Q: What surface of the target does this minibinder cover?

A: A mostly helical face of a bacterial DUF86 domain-containing protein, where small serines and alanines lie among charged side chains. Every structure and outcome here is computed, not measured.

Q: The target sequence is: MSASSDLKSQVMKSLLQAKSHLEYSFKKVQKIPLSSENLTEEQLETLESFSSRFARLSDMIISKYFRLLLKEKDPAYQGSVLDILNQAEKYGWIEDAKIWKRIRELRNVAAHEYEASNYKQLYTELIQLTPHLLKVSVDL

The 90-residue starting binder, our first baseline, is: MSYEEVFDKFYKDAKRIFLEGDGDLEEFKKSAKSFINALGAFLDENEEDPEETLELIRKIKEIVEKHSKNPKKALRALNFYERYLEDVLQ

Predicted complex (target, then binder):
């Protein structure tokens, strides 16, 4: 069995699943009034699921999918996340590496910054950036 | 430091801080940040045991929930990766 072919198939299947999960959460969070001072526990759980799925799809696209595509071109490829994003822009897989560097920054903020004084700003920006994740082609 | 060593250290730190009362929330956040950074690095390398990792996170969450005066802040990073790994596993 070809380990490389099997790996690509597994990555693409997982990518489609992660995309579907984020789409579901993305639709739900857009109904949450982020300006409200008193979000319910259910609304807070929805926000947490959304940010986690944002992070998972971001990681899958950058660290697994794009890395796999670059290794198909050069089997010795070993680039950083920043390198991967610059190459992805060069090949047209993403439209703007600066947007994706911000996606990566927010992914890290969401994972670490529970003390952020303004959840509204974080989730608003995650919502604004989510379409960039969802439109990445699984058939590049 | 190996993947298992980072997880073991985080688990021991959580027990020391919340079960034994030897430490505070800032020490827990520092230990959690180290764990989260290590987890991110292992995910970037396309490997790890998500079921085992999720089980460990849940054990640490139980300790924090029972013993922390402010469990929501202490739990945020753990909740994030619990949900992340749940999404991986379905």
């Amino acid at each position: 069995m070809s380990a490389s072919s099997d790996l690509k198939s597994q990555v693409m299947k997982s990518l489609l699943q992660a995309k579907s999960h984020l789409e579901y959460s993305f639709k739900k969070v857009q109904k949450i009034p982020l300006s409200s001072e008193n979000l319910t526990e259910e609304q807070l759980e929805t926000l947490e699921s959304f940010s986690s799925r944002f992070a998972r799809l971001s990681d899958m696209i950058i660290s697994k999918y794009f890395r796999l595509l670059l290794k198909e071109k050069d089997p010795a490829y070993q680039g950083s996340v920043l390198d991967i994003l610059n190459q992805a822009e060069k090949y047209g897989w993403i439209e703007d590496a600066k947007i994706w560097k911000r996606i990566r920054e927010l992914r890290n903020v969401a994972a670490h910054e529970y003390e952020a004084s303004n959840y509204k700003q974080l989730y608003t920006e995650l919502i604004q950036l989510t379409p960039h994740l969802l439109k990445v082609s699984v058939d590049l | 430091m190996s993947y298992e060593e980072v997880f073991d250290k985080f688990y021991k730190d959580a027990k020391r801080i919340f079960l034994e009362g030897d430490g505070d929330l800032e020490e827990f956040k520092k230990s959690a940040k180290s764990f989260i950074n290590a987890l991110g690095a292992f995910l970037d390398e396309n490997e790890e045991d998500p079921e085992e990792t999720l089980e460990l996170i849940r054990k640490i969450k139980e300790i924090v929930e029972k013993h922390s005066k402010n469990p929501k802040k202490a739990l945020r990073a753990l909740n994030f990766y619990e949900r992340y790994l749940e999404d991986v596993l379905q």

Does the K72L/Y84F variant outperform it?

A: No, it is predicted to do far worse. In binder helix 4, K72 only grazes target L44, while Y84 rests against target A55, R56 and D59 and hydrogen-bonds to D59. Phenylalanine lacks the hydroxyl for that bond, but the variant has no reliable pose, and this pair cannot separate the two swaps.

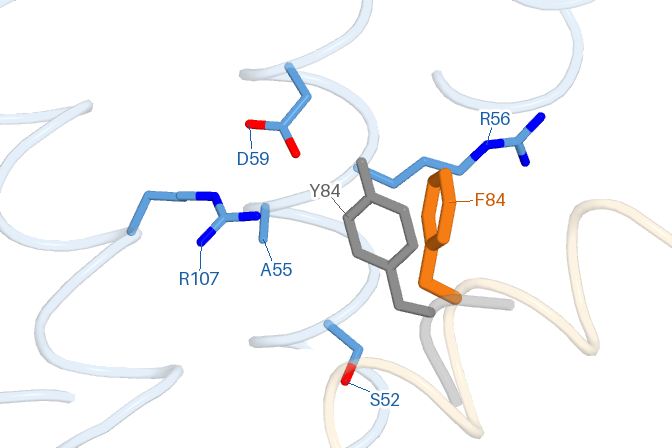
Y84F overlaid on the earlier pose, with the old side chain gray, the new one orange, and target S52, A55, R56, D59 and R107 blue. Each close-up shows one of several predicted models, with close polar atoms joined by dashes; the text goes by what most predictions agree on, which may be fewer bonds.

Q: Would binding suffer with Q90V?

A: Yes, predicted binding suffers. The binder's last residue, Q90, brushes target Q17 and H21; with valine, the placement becomes uncertain. Such light contacts do not readily explain the loss.

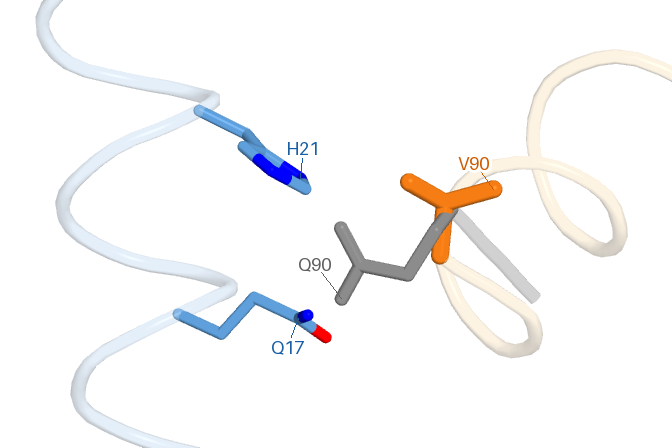
Q90V beside target Q17 and H21.

Q: True or false: Y84K changes binding very little.

A: False; modelled binding deteriorates sharply, and no dependable pose emerges. Lysine could in principle pair with target D59, but charge apparently cannot replace tyrosine's ring and hydroxyl.

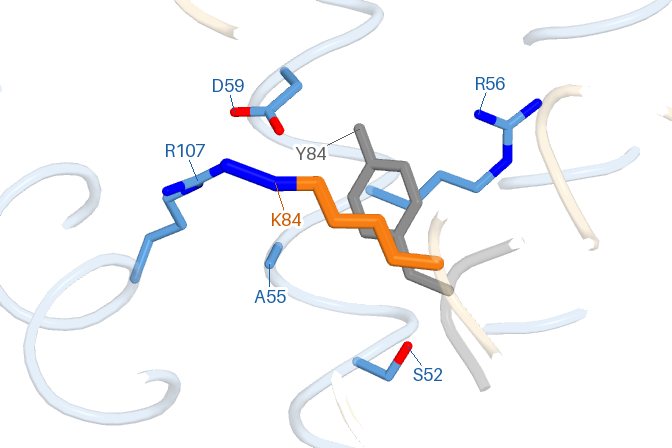
Y84K with target A55, R56 and D59.

Q: Does F80Q beat the baseline?

A: No, it is predicted to fall far behind. F80, in binder helix 4, lies against target S51, S52, A55, A110 and A111. These small residues probably offer a shelf suited to a flat ring. Flexible, polar glutamine yields no convincing complex.

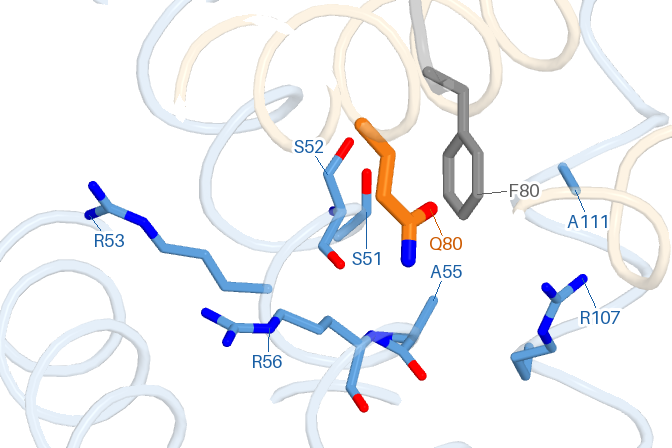
F80Q overlaid on the earlier pose, near target S51, S52, A55 and A111.

Q: Would R83K hurt binding?

A: Yes, severely, in the prediction. R83, in binder helix 4, presses against target E48 and forms a salt bridge with it. Lysine keeps the charge but leaves the pose unresolved, suggesting that arginine's reach or broad hydrogen-bonding tip matters.

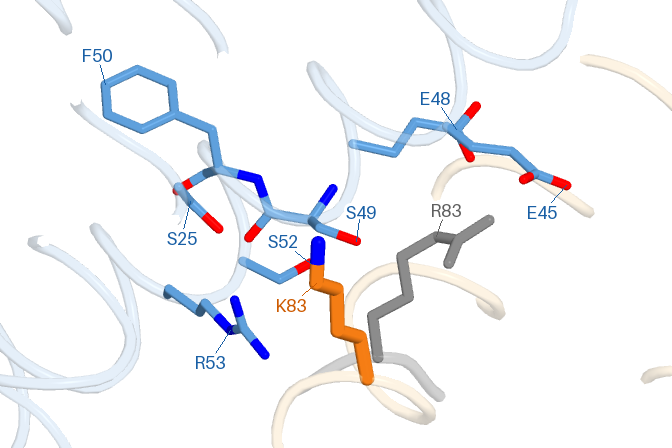
R83K overlaid on the earlier pose, near target E48, S49, S52 and R53.

Q: True or false: R83S/Y84W makes little difference.

A: False; computed binding drops steeply, with no trustworthy pose. Serine cannot form the salt bridge to target E48, and bulkier tryptophan lacks the hydroxyl that meets target D59. Either or both could be responsible.

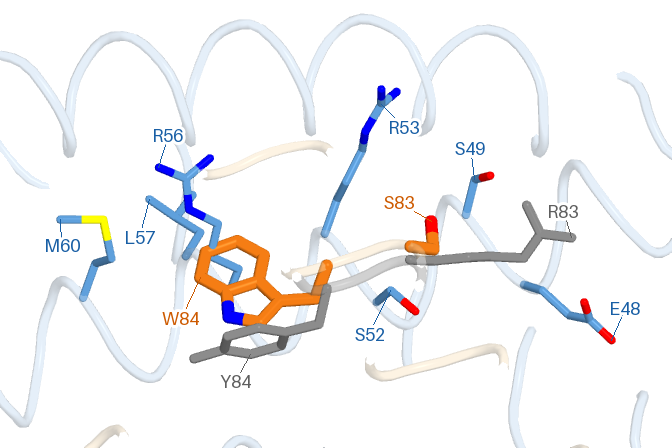
R83S/Y84W overlaid on the earlier pose, near target E48, S52, R53 and R56.

Q: Is F80Y an improvement?

A: No, it is expected to underperform, and its placement is uncertain. The ring remains, so the added hydroxyl may fit poorly among the target serines and alanines that binder F80 covers.

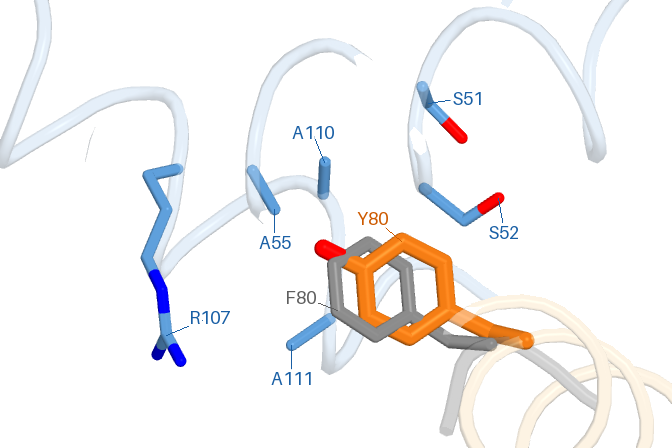
F80Y with target S51, S52, A55, A110 and A111.

Q: If D44E were made, would binding suffer?

A: No, predicted binding improves, and this becomes the baseline. In binder helix 2, both acids hydrogen-bond to target S63 and pair with target R104. Glutamate gives up a backbone hydrogen bond to target R67 and reaches target D59, despite their like charges. Its extra length may suit this largely basic patch.

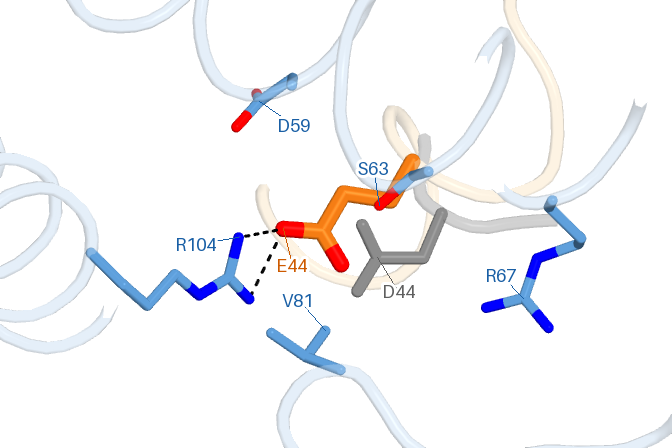
D44E with target D59, S63, R67 and R104.

Q: True or false: Y84F alone hardly changes binding.

A: False; predicted binding is far worse, with no reliable pose. Only the hydroxyl is removed, which points to its hydrogen bond with target D59 as important.

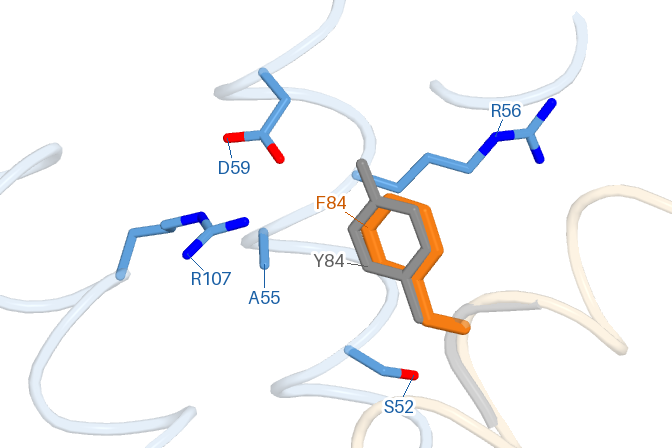
Y84F with target A55, R56 and D59.

Q: Does L43F outperform the baseline?

A: No, it is modelled to bind less well. L43, in binder helix 2, skims target K64, whereas phenylalanine finds no consistent contact. The larger ring may fit poorly, though the contacts say little.

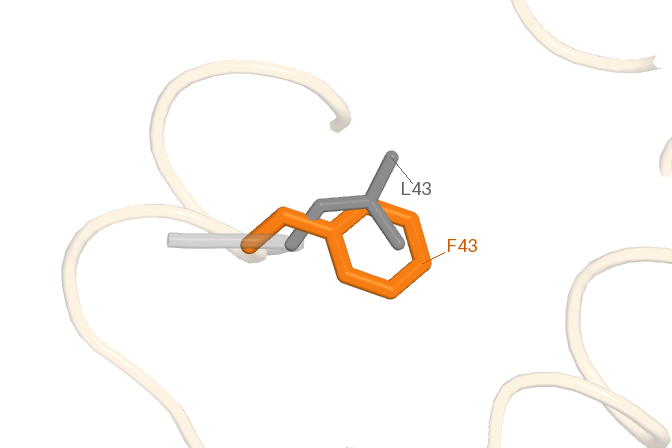
L43F, with no target residue near enough to draw.

Q: Would K33A/V88A weaken binding?

A: No, computed binding improves, and both swaps are kept. In binder helix 2, K33 has no stable contact in the baseline, and A33 just grazes target H112. In helix 4, A88 rests on target R56 as valine does, while binder D87 loses a backbone hydrogen bond to that arginine. These contacts do not explain the gain or single out either swap.

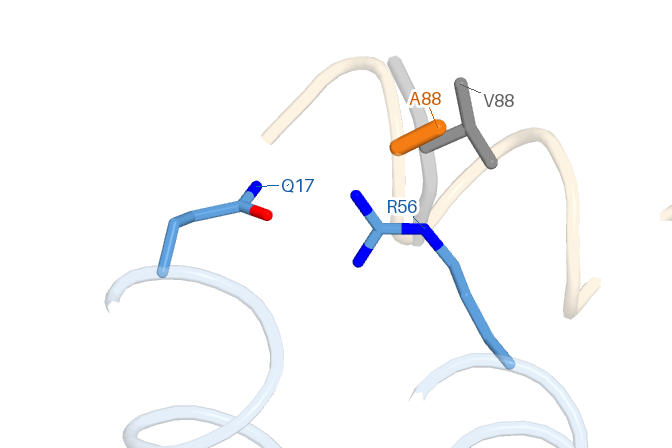
V88A beside target Q17 and R56.

Q: True or false: E44V leaves binding much the same.

A: False; predicted binding deteriorates greatly. Valine touches target S63 and K64 but forfeits the hydrogen bond to S63 and the salt bridge to target R104, probably the main cost. Binder D87 also stops leaning on target R56.

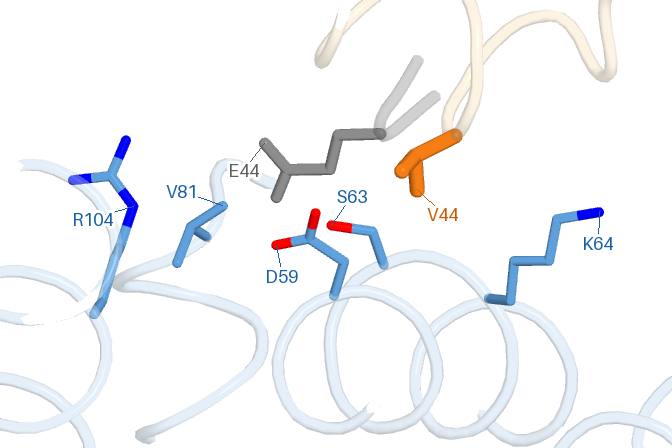
E44V with target D59, S63, K64 and R104.

Q: Does L19E/K73E do better than the baseline?

A: Yes, in the prediction, and both swaps carry forward. Position 19, in binder helix 1, has no lasting target contact either way. In helix 4, K73 lies against target Y114, a contact glutamate loses. Added negative charge might complement the target's basic residues, but direct contacts offer no explanation, and neither swap is isolated.

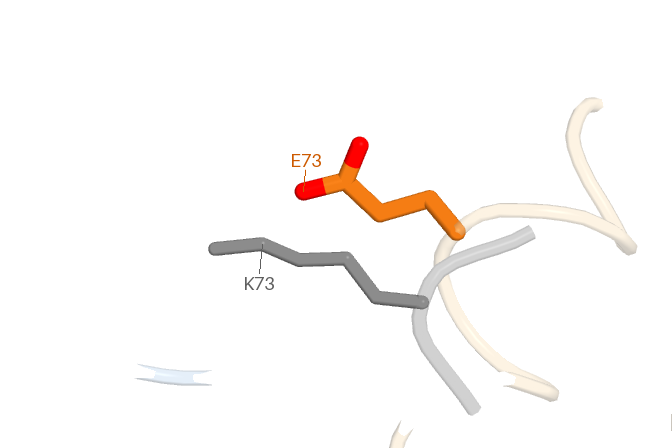
K73E with the old binder overlaid on the new pose and no target residue near enough to draw.

Q: Would E44V cost anything on this baseline?

A: Yes, expected binding suffers. Valine sits against target D59 without the charge repulsion, but loses the salt bridge to target R104. Binder D87 also loses its hydrogen bond to target H21 and its packing and salt bridge with target R56. An acid again seems preferable.

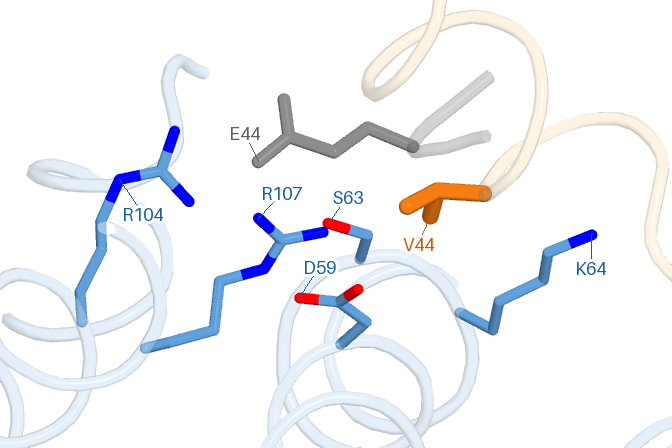
E44V with target D59, S63, K64, R104 and R107.

Q: True or false: Y84R has little effect.

A: False; modelled binding is far poorer, and the pose is unresolved. Arginine replaces the tyrosine that bonds to target D59 and may also be repelled by target R56.

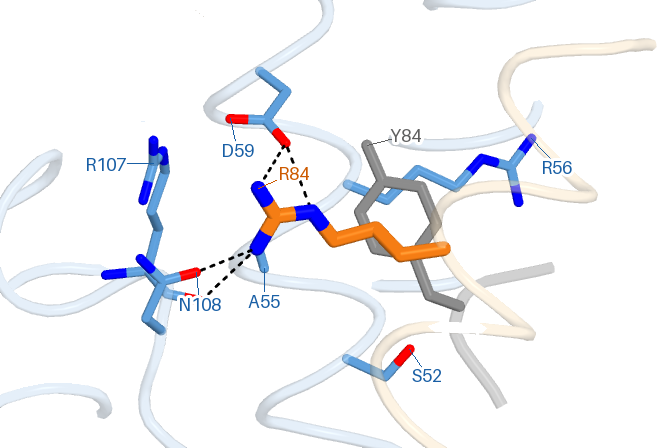
Y84R with target A55, R56, D59 and R107.

Q: Does A32S outperform the baseline?

A: Yes, it is predicted to, and it is kept. In binder helix 2, A32 brushes target Y114, while serine makes no consistent contact. Elsewhere, binder L43 settles against target D59 and K64, binder N37 loses a hydrogen bond to target H112, and binder E44 trades target R104 for R67, escaping the like charge of D59. The benefit may therefore be indirect.

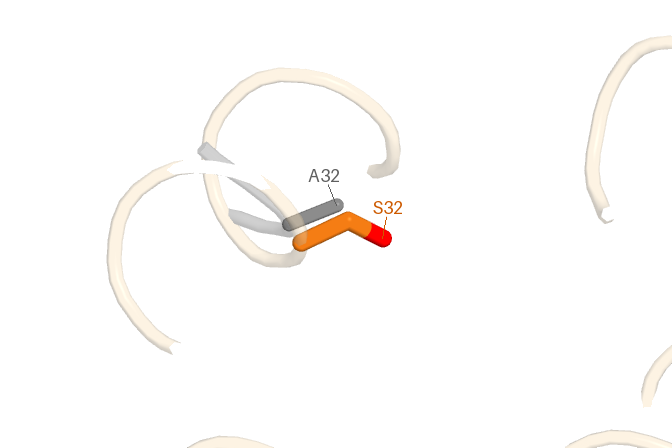
A32S with the old binder overlaid on the new pose and no target residue near enough to draw.

Q: Would binding suffer with Y81L/A88E?

A: Yes, predicted binding suffers heavily. Y81, in binder helix 4, hydrogen-bonds to target R107 and lies against target A111; leucine does neither. Binder E88 gains a salt bridge to target R56, but the pose shifts. Helix 2 picks up contacts with target H112 and R107, while binder L43 and N46 lose hydrogen bonds to target K64. Neither swap can be blamed alone.

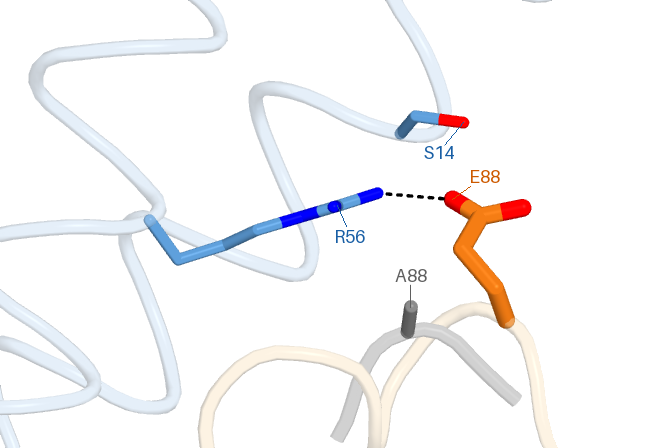
A88E beside target S14 and R56.

Q: Which design comes out best?

A: The one carrying L19E/A32S/K33A/D44E/K73E/V88A, predicted to bind far better than the start, with a confidently modelled interface: MSYEEVFDKFYKDAKRIFEEGDGDLEEFKKSSASFINALGAFLEENEEDPEETLELIRKIKEIVEKHSKNPKEALRALNFYERYLEDALQ

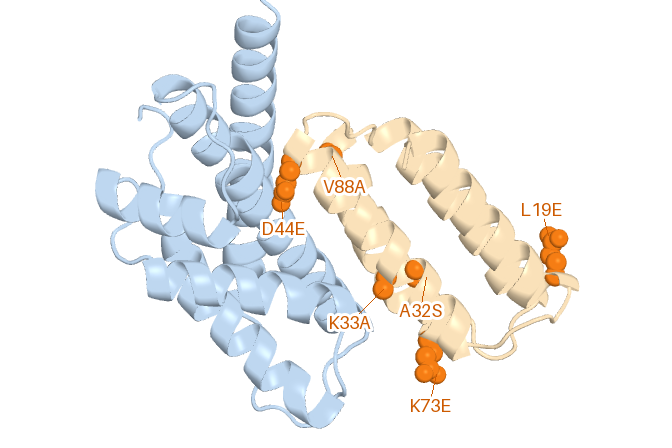
The final complex, with the target pale blue, the binder pale orange and the side chains that differ from the start as orange spheres.

Q: What does this target want from a binder?

A: The predictions favor a core on binder helix 4: phenylalanine at 80 over the target's small residues, arginine at 83 against target E48, and tyrosine at 84 bonding to target D59. Binder Y81 meets target R107 and binder D87 pairs with target R53, though neither is varied alone.

On binder helix 2, they favor leucine at 43 against target D59 and K64, and glutamate at 44 within reach of a target arginine. Serine at binder position 32 is also favored, as are alanines at 33 and 88 and glutamates at 19 and 73, each judged only as a pair.

They disfavor valine at binder positions 44 or 90, phenylalanine at 43, and Y81L/A88E together. At the core, even swaps as conservative as F80Y, R83K and Y84F weaken predicted binding.